# Fitting a nanobody to a lysine-rich helical surface

A surface that mixes leucines and aromatic rings with lysines and other polar side chains poses a chemical problem. A binder gains by covering the nonpolar groups, but each polar group it buries needs a partner to replace the water it loses. Here that surface is a largely helical site on the retrovirus-related Pol polyprotein from transposon TNT 1-94 of Linum trigynum, and the binder is a nanobody.

The target sequence, which may be one domain of the protein: MSEGSSFAQVCIPKFDGDFDHWSLLMENLLRSKEYWGVVSDGFKEPGEGEELTDAKSKRLEELKLKDLKAKNYLFSSIDKVILKTITKKRTAKELWDSMRVKYQGSARVQKAQLQDLRRILNSLR

The starting nanobody: QVQLQESGGGLVQAGGSLRLSCAASGSKSEPIAMGWYRQAPGKQREFVAISIQEDTVFAGSVKGRFTISRDNAKNTVYLQMNSLEPEDTAVYYCNVDVQGKEYWGQGTQVTVSA

Computed backbone of the complex, before any changes:
Amino acid sequence: MSEGSSFAQVCIPKFDGDFDHWSLLMENLLRSKEYWGVVSDGFKEPGEGEELTDAKSKRLEELKLKDLKAKNYLFSSIDKVILKTITKKRTAKELWDSMRVKYQGSARVQKAQLQDLRRILNSLR
Amino acid sequence: QVQLQESGGGLVQAGGSLRLSCAASGSKSEPIAMGWYRQAPGKQREFVAISIQEDTVFAGSVKGRFTISRDNAKNTVYLQMNSLEPEDTAVYYCNVDVQGKEYWGQGTQVTVSA
Repeated sequence: MSEGSSFAQVCIPKFDGDFDHWSLLMENLLRSKEYWGVVSDGFKEPGEGEELTDAKSKRLEELKLKDLKAKNYLFSSIDKVILKTITKKRTAKELWDSMRVKYQGSARVQKAQLQDLRRILNSLR
Repeated sequence: QVQLQESGGGLVQAGGSLRLSCAASGSKSEPIAMGWYRQAPGKQREFVAISIQEDTVFAGSVKGRFTISRDNAKNTVYLQMNSLEPEDTAVYYCNVDVQGKEYWGQGTQVTVSA
């Protein structure tokens, strides 16, 4: 079994306040789908009126598809309450970077706060 | 276990149309994405079209000729293929993503004669 094998087909990890752990699991998933490059580096859109060769146009289509898929995995991994607090989320890279800036380095406190929010939301049912 | 049922393939003359459908059953979660790939003999499987939430994406080779739609109540995706060309001949595979796990259909043959 190779480390790059599809045997890592798992459910999308849920963000629980521990960015360092969640980001490792999420990066592994995104790498297994070959989406990590567009999340880490983003992609450049052409300027208005810029002509693209067929090869460049096909490559851009591939990057846009990967971005959309990666972004939707991230949306699925993050509670709606948290997503509402993030304004820069148009691309997968923007969402990833916003999560890192907001949550990196404070996992214990933020994990407890997230668990409290979930308990509050469940009690309101 | 998610099961996919594909239908709508067949033989058609160039310029003709076909409509493929793929129904996903056995899932408790609504699919994140539903789409289509195709594989011609001796070639690698290639992307055709996908529906993710309210977005759609098409391979350049089919843009303007193919359209995709979903019926979320039935977890079914449709591929309308117009202006078919012999180069569209392939086995078409439904691809469905549920919570990050991908499922593939058995494939349906589309053959476009000159």

All structures and binding effects here are computed, and none has been checked by experiment. Residues are numbered sequentially along each chain, without an antibody numbering scheme. Each mutant is made from and compared with the working design, the best sequence up to that point.

## CDR2 and the target's Asn72

Phenylalanine in place of Gln53, in the binder's CDR2 loop, is predicted to weaken binding. The glutamine lies against the target's Asn72 and hydrogen-bonds to it, whereas the ring rests on the target's Phe75. An aromatic contact apparently does not repay the loss of the amide pairing, so Gln53 stays.

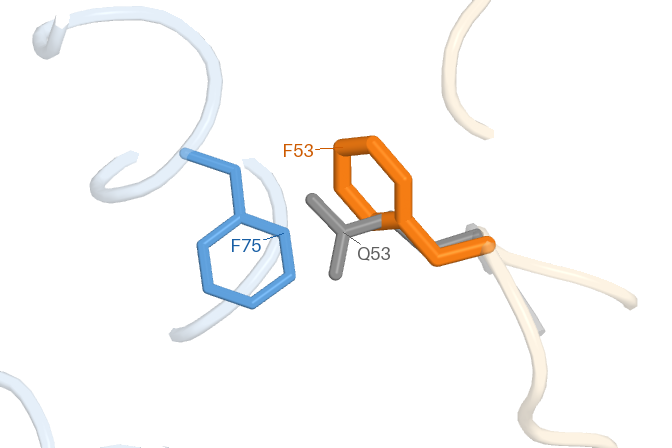
Phenylalanine in place of Gln53 is shown near target Phe75, with the old binder overlaid on the new pose, the old side chain gray, the new one orange and target residues blue. In every panel, a dashed line is a polar contact in that particular model; only those that persist from model to model count as bonds in the text.

Aspartate in place of Ile52 in CDR2, together with leucine in place of Gln99 in CDR3, gives a poorer predicted binder. Ile52 touches the target's Leu68, Lys69 and Asn72; aspartate keeps Leu68 and forms a salt bridge with Lys71. Position 99 only grazes the target either way. Despite some new contacts elsewhere, the binder's Gln53 and Asp97 lose their hydrogen bonds, which may outweigh the new charge pair. Neither substitution can be blamed alone, and both are dropped.

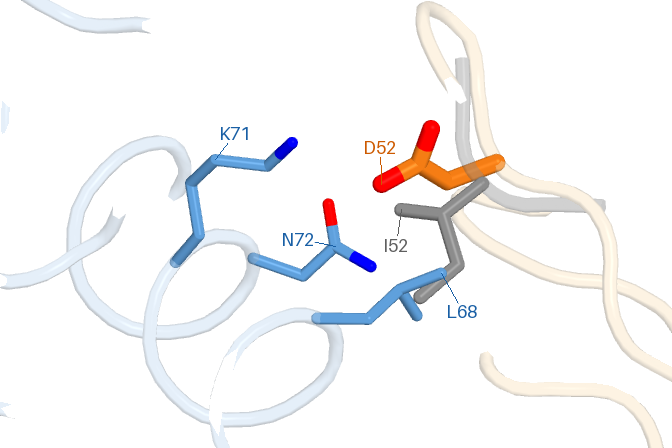
Aspartate in place of Ile52 is shown with target Leu68, Lys71 and Asn72, the old binder overlaid on the new pose.

## The loops around the target's Tyr73

Leucine in place of Gly100, in CDR3, is predicted to be damaging. The backbone hydrogen bond to the target's Lys33 survives, and the new side chain reaches the target's Val10, Cys11, Ile12, Leu29 and Tyr73. These added contacts do not explain the decline, a reminder that touching more of the target is no guarantee of improvement.

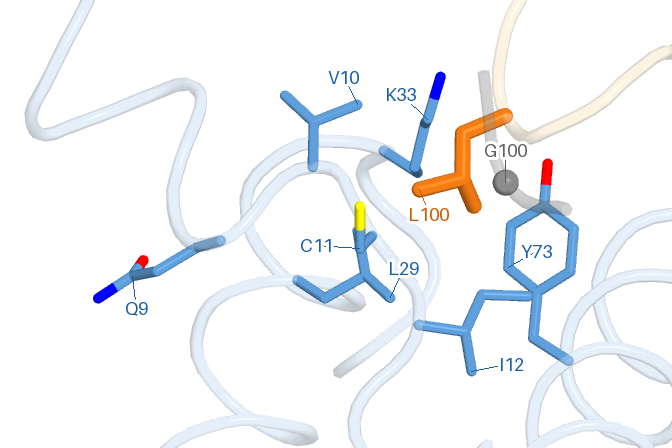
Leucine in place of Gly100 is shown among target Val10, Cys11, Ile12, Leu29, Lys33 and Tyr73.

With glutamine in place of Gly100, predicted binding is greatly reduced. Glycine bonds through its backbone to the target's Lys33, but this mutant cannot be placed reliably, so its contacts are unknown. A long polar side chain may be hard to accommodate in this partly nonpolar corner.

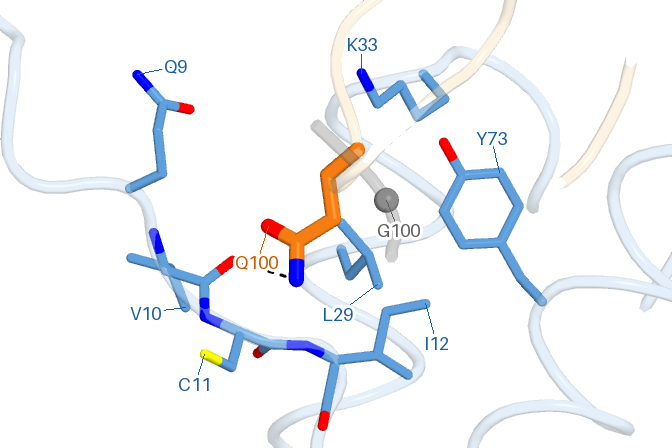
Glutamine in place of Gly100 is shown with target Gln9 through Ile12, Leu29, Lys33 and Tyr73.

Phenylalanine in place of Ile32, in CDR1, makes a poorer predicted binder. Isoleucine sits against the target's Tyr73, while phenylalanine meets the target's Ser76 instead. A small hydroxyl-bearing residue is plausibly a less suitable partner for a hydrophobic side chain than a tyrosine ring.

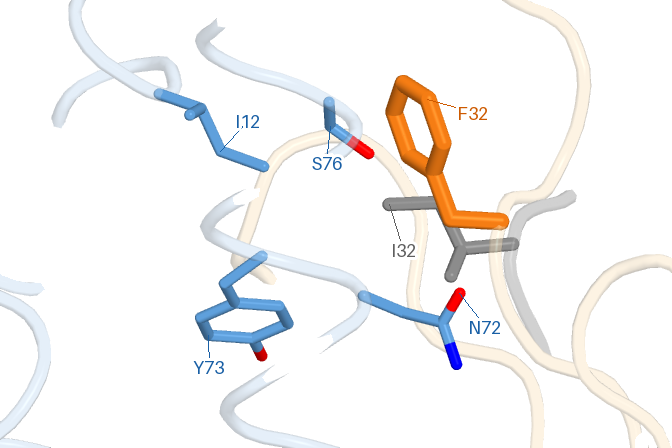
Phenylalanine in place of Ile32 is shown with target Ile12, Asn72, Tyr73 and Ser76.

Leucine in place of Asp97, in CDR3, is predicted to be severely damaging. Aspartate both contacts the target's Tyr73 and hydrogen-bonds to it, and the mutant has no dependable binding orientation. Leucine has a similar branched shape but no hydrogen-bond acceptor in its side chain, which suggests that the carboxylate matters.

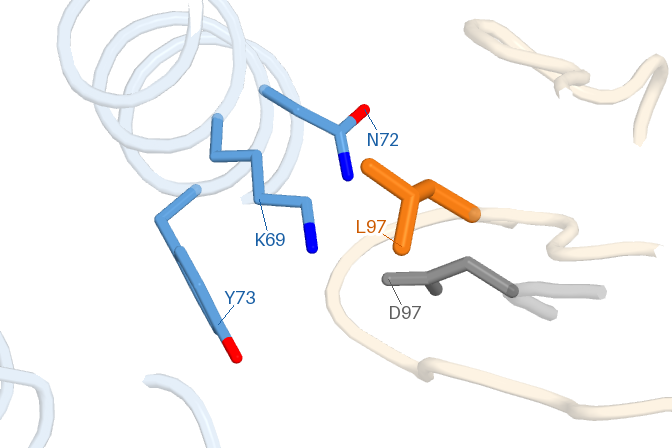
Leucine in place of Asp97 is shown with target Lys69, Asn72 and Tyr73.

Tyrosine in place of Asp97 is also predicted to weaken binding sharply. The defined contact with the target's Tyr73 gives way to an uncertain complex. Tyrosine can form hydrogen bonds, but its hydroxyl is neutral and sits much farther from the backbone, so it probably cannot stand in for aspartate.

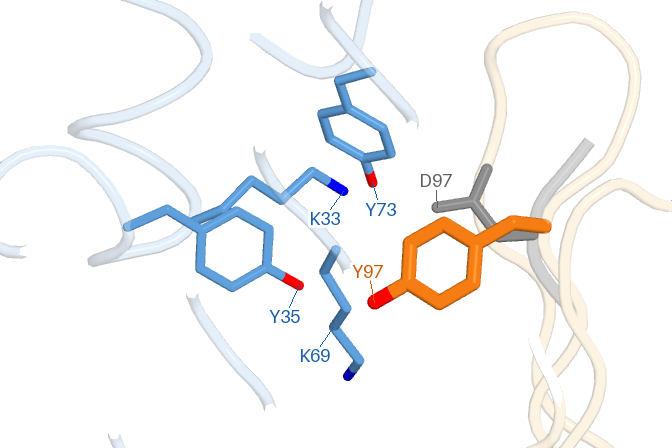
Tyrosine in place of Asp97 is overlaid on the earlier pose, with target Lys33, Tyr35, Lys69 and Tyr73.

Proline in place of Ile52, combined with lysine in place of Asp97, yields a far poorer predicted binder. The original residues span the target helix from Leu68 to Tyr73, and no trustworthy arrangement emerges without them. Proline constrains the backbone and lysine reverses a charge near the target's lysines, so either could be responsible. The starting sequence remains the working design.

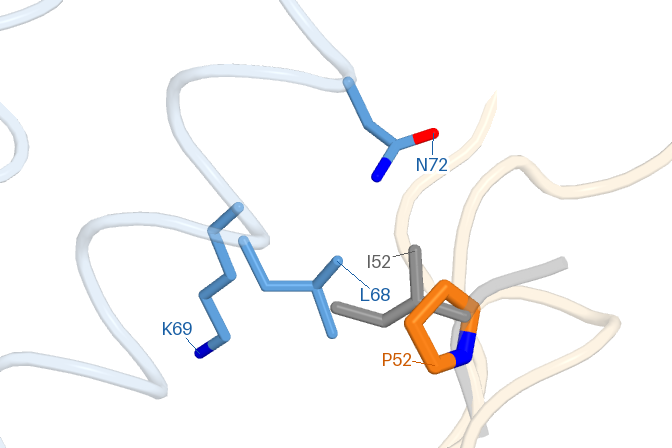
Proline in place of Ile52 is overlaid on the earlier pose, with target Leu68, Lys69 and Asn72.

## CDR2 and CDR3 along the target helix

Leucine in place of Val57, in CDR2, is predicted to strengthen binding. Valine hardly reaches the target's Leu68, whereas the longer leucine lies against the target's Lys64 and Leu65. Lysine has a hydrocarbon stem beneath its charge, so both can offer nonpolar surface. That packing seems to outweigh the loss of the hydrogen bond from binder Gln53 to target Asn72, and Leu57 enters the working design.

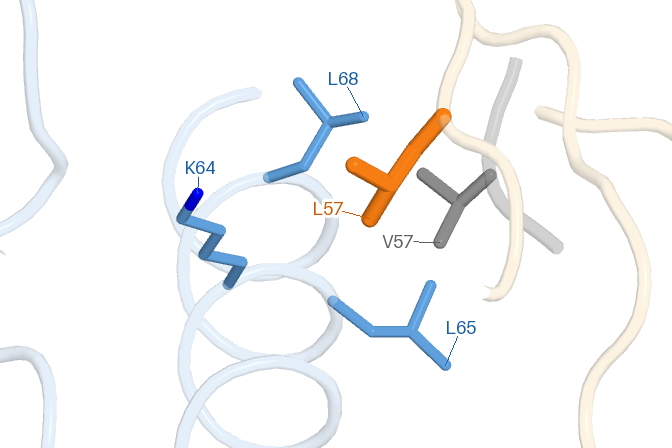
Leucine in place of Val57 is shown with target Lys64, Leu65 and Leu68.

With asparagine in place of Asp97, predicted binding is greatly reduced. The amide bonds to the target's Asn72 instead of Tyr73, and the nanobody shifts. Binder Ile32 moves from target Tyr73 to Phe75, binder Ile52 leaves target Lys69, and binder Glu46 loses a salt bridge with target Lys58. Asparagine is nearly the size of aspartate, so the charge or hydrogen-bonding pattern of Asp97 probably helps hold the interface in register.

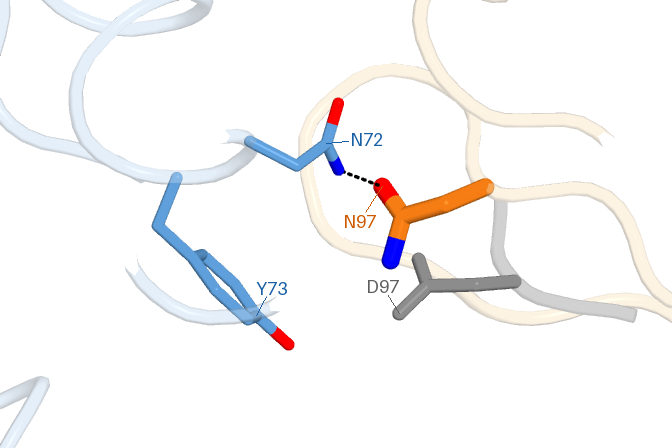
Asparagine in place of Asp97 is shown with target Asn72 and Tyr73.

Leucine in place of Gly100, now alongside Leu57, is predicted to be tolerated. It again keeps the backbone bond to the target's Lys33 and covers the patch around the target's Ile12, Leu29 and Tyr73. The contacts do not reveal why it costs less this time, but it brings no clear gain, and glycine stays.

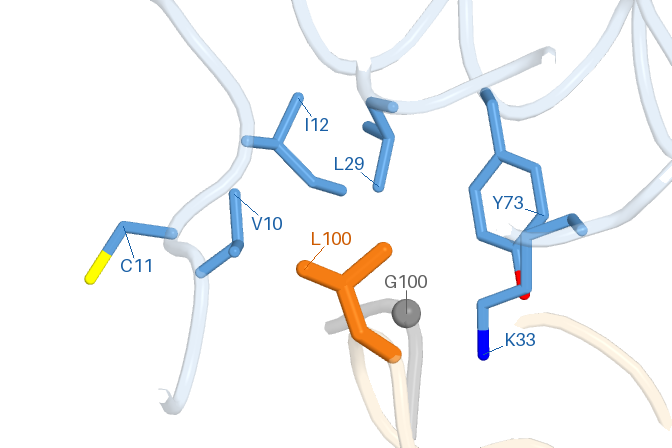
Leucine in place of Gly100 is shown with target Val10, Cys11, Ile12, Leu29, Lys33 and Tyr73.

Aspartate in place of Asn95, in CDR3, leaves predicted binding essentially unchanged. A glancing contact with the target's Lys69 becomes a salt bridge. Charged groups must shed water to pair, and that cost may cancel the attraction. The working design keeps Asn95.

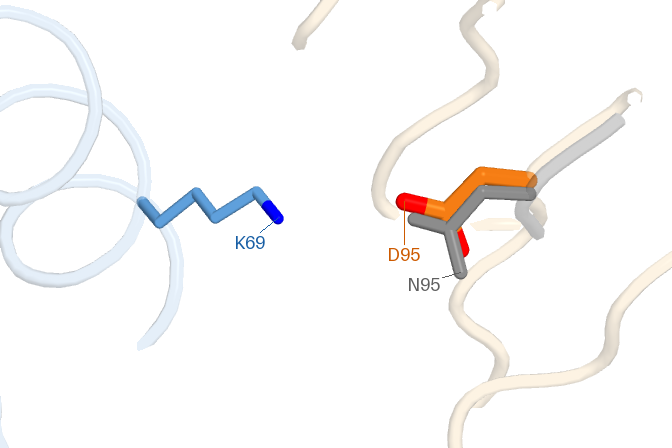
Aspartate in place of Asn95 is shown with target Lys69.

## The target's Leu68 and the surrounding interface

Tyrosine in place of Ser29 in CDR1, with leucine in place of Ile52 in CDR2, is predicted to be advantageous. Position 29 makes no lasting contact with the target before or after. Leu52 keeps the target's Leu68 and Asn72 but gives up Lys69. Leucine branches farther from the backbone than isoleucine and may fit more comfortably, although this mutant cannot separate the two substitutions. Both are carried forward.

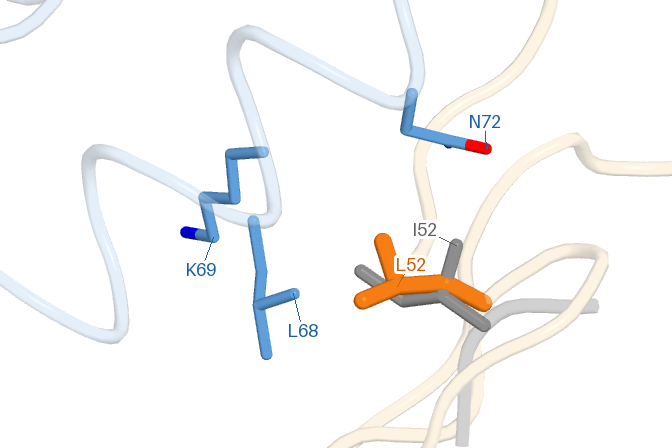
Leucine in place of Ile52 is shown with target Leu68, Lys69 and Asn72.

Phenylalanine in place of Ile50, in CDR2, makes little difference to predicted binding. The ring adds the target's Leu68 to existing contacts with Leu65 and Lys69. The nanobody shifts, gaining contacts along the helix but losing the bond from its Gly100 backbone to the target's Lys33. Gains and losses appear to balance, and Ile50 is retained.

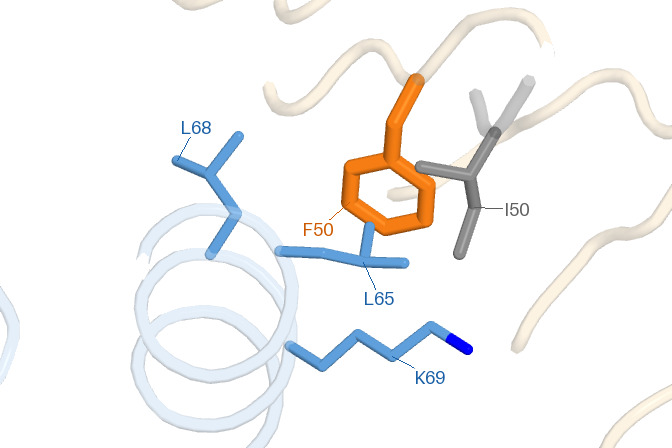
Phenylalanine in place of Ile50 is shown with target Leu65, Leu68 and Lys69.

Methionine in place of Thr56 in CDR2, plus methionine in place of Gly100, is predicted to be tolerated without benefit. Position 56 still only brushes the target's Leu68. Met100 keeps the backbone bond and lies against the target's Ile12, Leu29, Lys33 and Tyr73, while the binder's framework Tyr37 loses its hydrogen bond to target Lys69. These effects may offset one another, and neither substitution is kept.

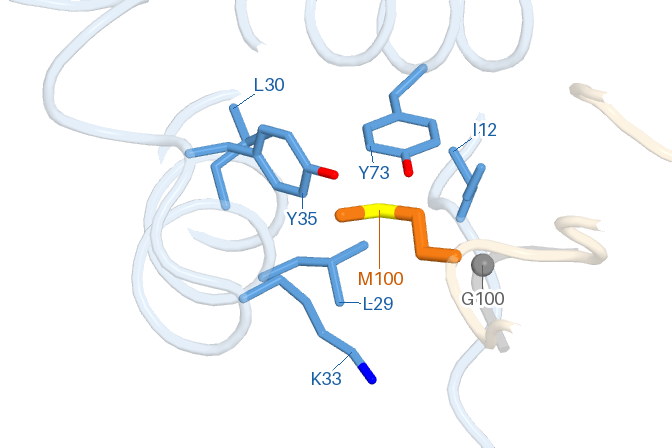
Methionine in place of Gly100 is shown with target Ile12, Leu29, Leu30, Lys33, Tyr35 and Tyr73.

Tyrosine in place of Leu52 and leucine in place of Asp55, both in CDR2, together make a much poorer predicted binder. Position 52 keeps the target's Asn72 but loses Leu68. In the working design, Asp55 touches the target's Leu68 and forms a salt bridge with Lys71; leucine preserves only the Leu68 contact. The bulky ring, the missing charge pair or both could account for the drop.

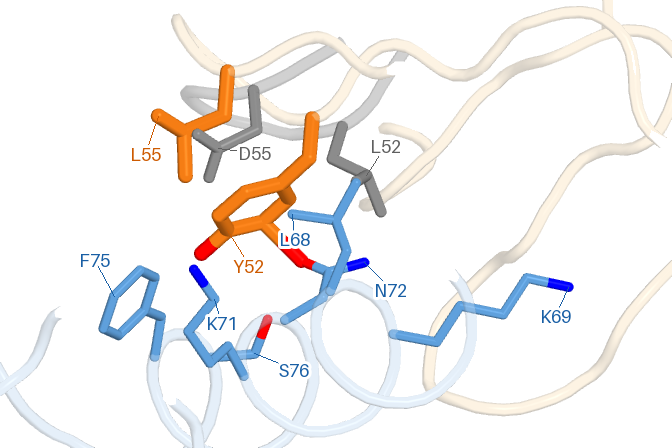
Tyrosine in place of Leu52 and leucine in place of Asp55 are shown with target Leu68, Lys69, Lys71, Asn72, Phe75 and Ser76.

Isoleucine in place of Leu52, a reversion that leaves Tyr29 intact, is predicted to weaken binding. Isoleucine regains the target's Lys69, but binder Ile50 loses its contact with that lysine, and binder Asp55 loses its salt bridge to target Lys71. This isolates a benefit of leucine, perhaps through how it lets its neighbors sit, and Leu52 stays. The contribution of Tyr29 remains unknown.

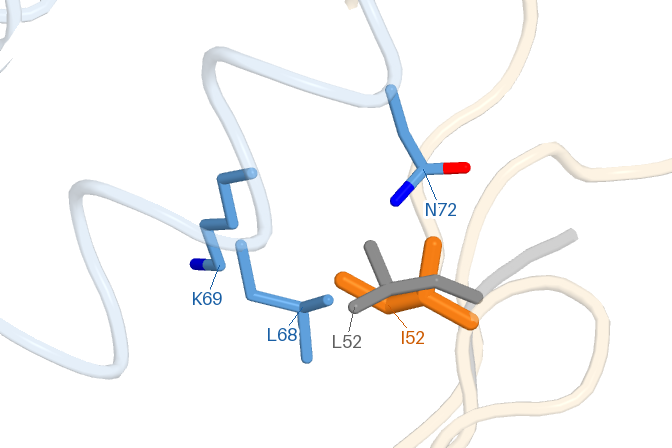
Isoleucine in place of Leu52 is shown with target Leu68, Lys69 and Asn72.

With tyrosine in place of Phe58, in CDR2, predicted binding is improved. Neither ring touches the target consistently. Elsewhere, binder Gln53 gains hydrogen bonds to the side chain and backbone of target Asn72, while binder Leu57 leaves target Lys64. The added hydroxyl may act indirectly on the loop's position, though the contacts do not show how. Tyr58 is kept.

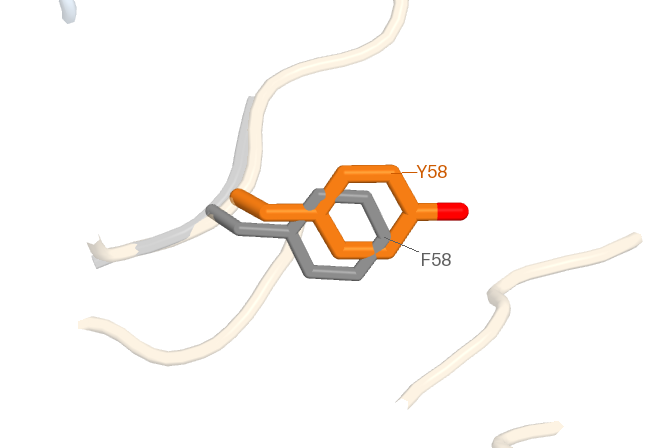
Tyrosine in place of Phe58 is shown with no target residue near enough to draw.

## The whole interface

The best design carries Tyr29, Leu52, Leu57 and Tyr58. It is a far better predicted binder than the starting nanobody, and its interface is modeled with confidence.

Its sequence: QVQLQESGGGLVQAGGSLRLSCAASGSKYEPIAMGWYRQAPGKQREFVAISLQEDTLYAGSVKGRFTISRDNAKNTVYLQMNSLEPEDTAVYYCNVDVQGKEYWGQGTQVTVSA

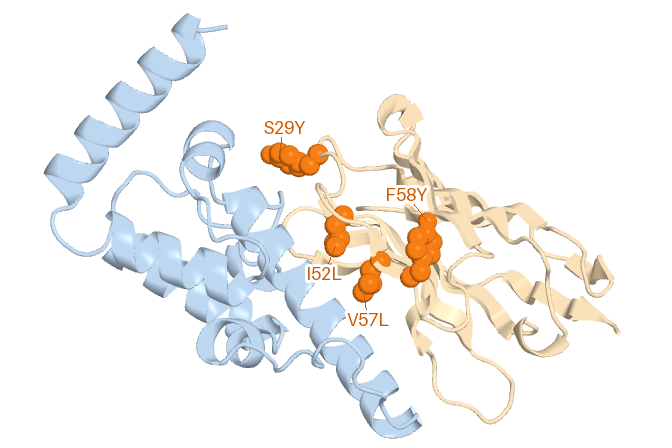
The whole final complex is shown with the target pale blue, the binder pale orange and side chains that differ from the start as orange spheres.

The predictions favor medium-sized aliphatic side chains along the target helix: binder Leu52 against target Leu68 and Asn72, and binder Leu57 against target Leu65 and Leu68. Binder Phe47 and Ile50 extend that nonpolar surface, with phenylalanine also tolerated at 50, and binder Ile32 covers target Tyr73. Tyrosine is favored at binder position 58 even without steady contact.

Around this packing, the models favor well-placed polar partners. The clearest is binder Asp97 at target Tyr73, where every replacement tried is predicted to be severely damaging. Binder Gln53 bonds to target Asn72 and Ser76, binder Asp55 pairs with target Lys71, and binder Tyr37 and Glu102 engage target Lys69. The backbones of binder Gly60 and Gly100 bond to target Glu61 and Lys33, respectively.

The predictions argue against replacing the binder's Asp97, putting phenylalanine at 32 or 53, or combining tyrosine at 52 with leucine at 55. They show no reward for the larger side chains tried at 100 or for an extra salt bridge from 95. On this surface, they favor modest refinements of shape in CDR2 that keep the polar anchors in place.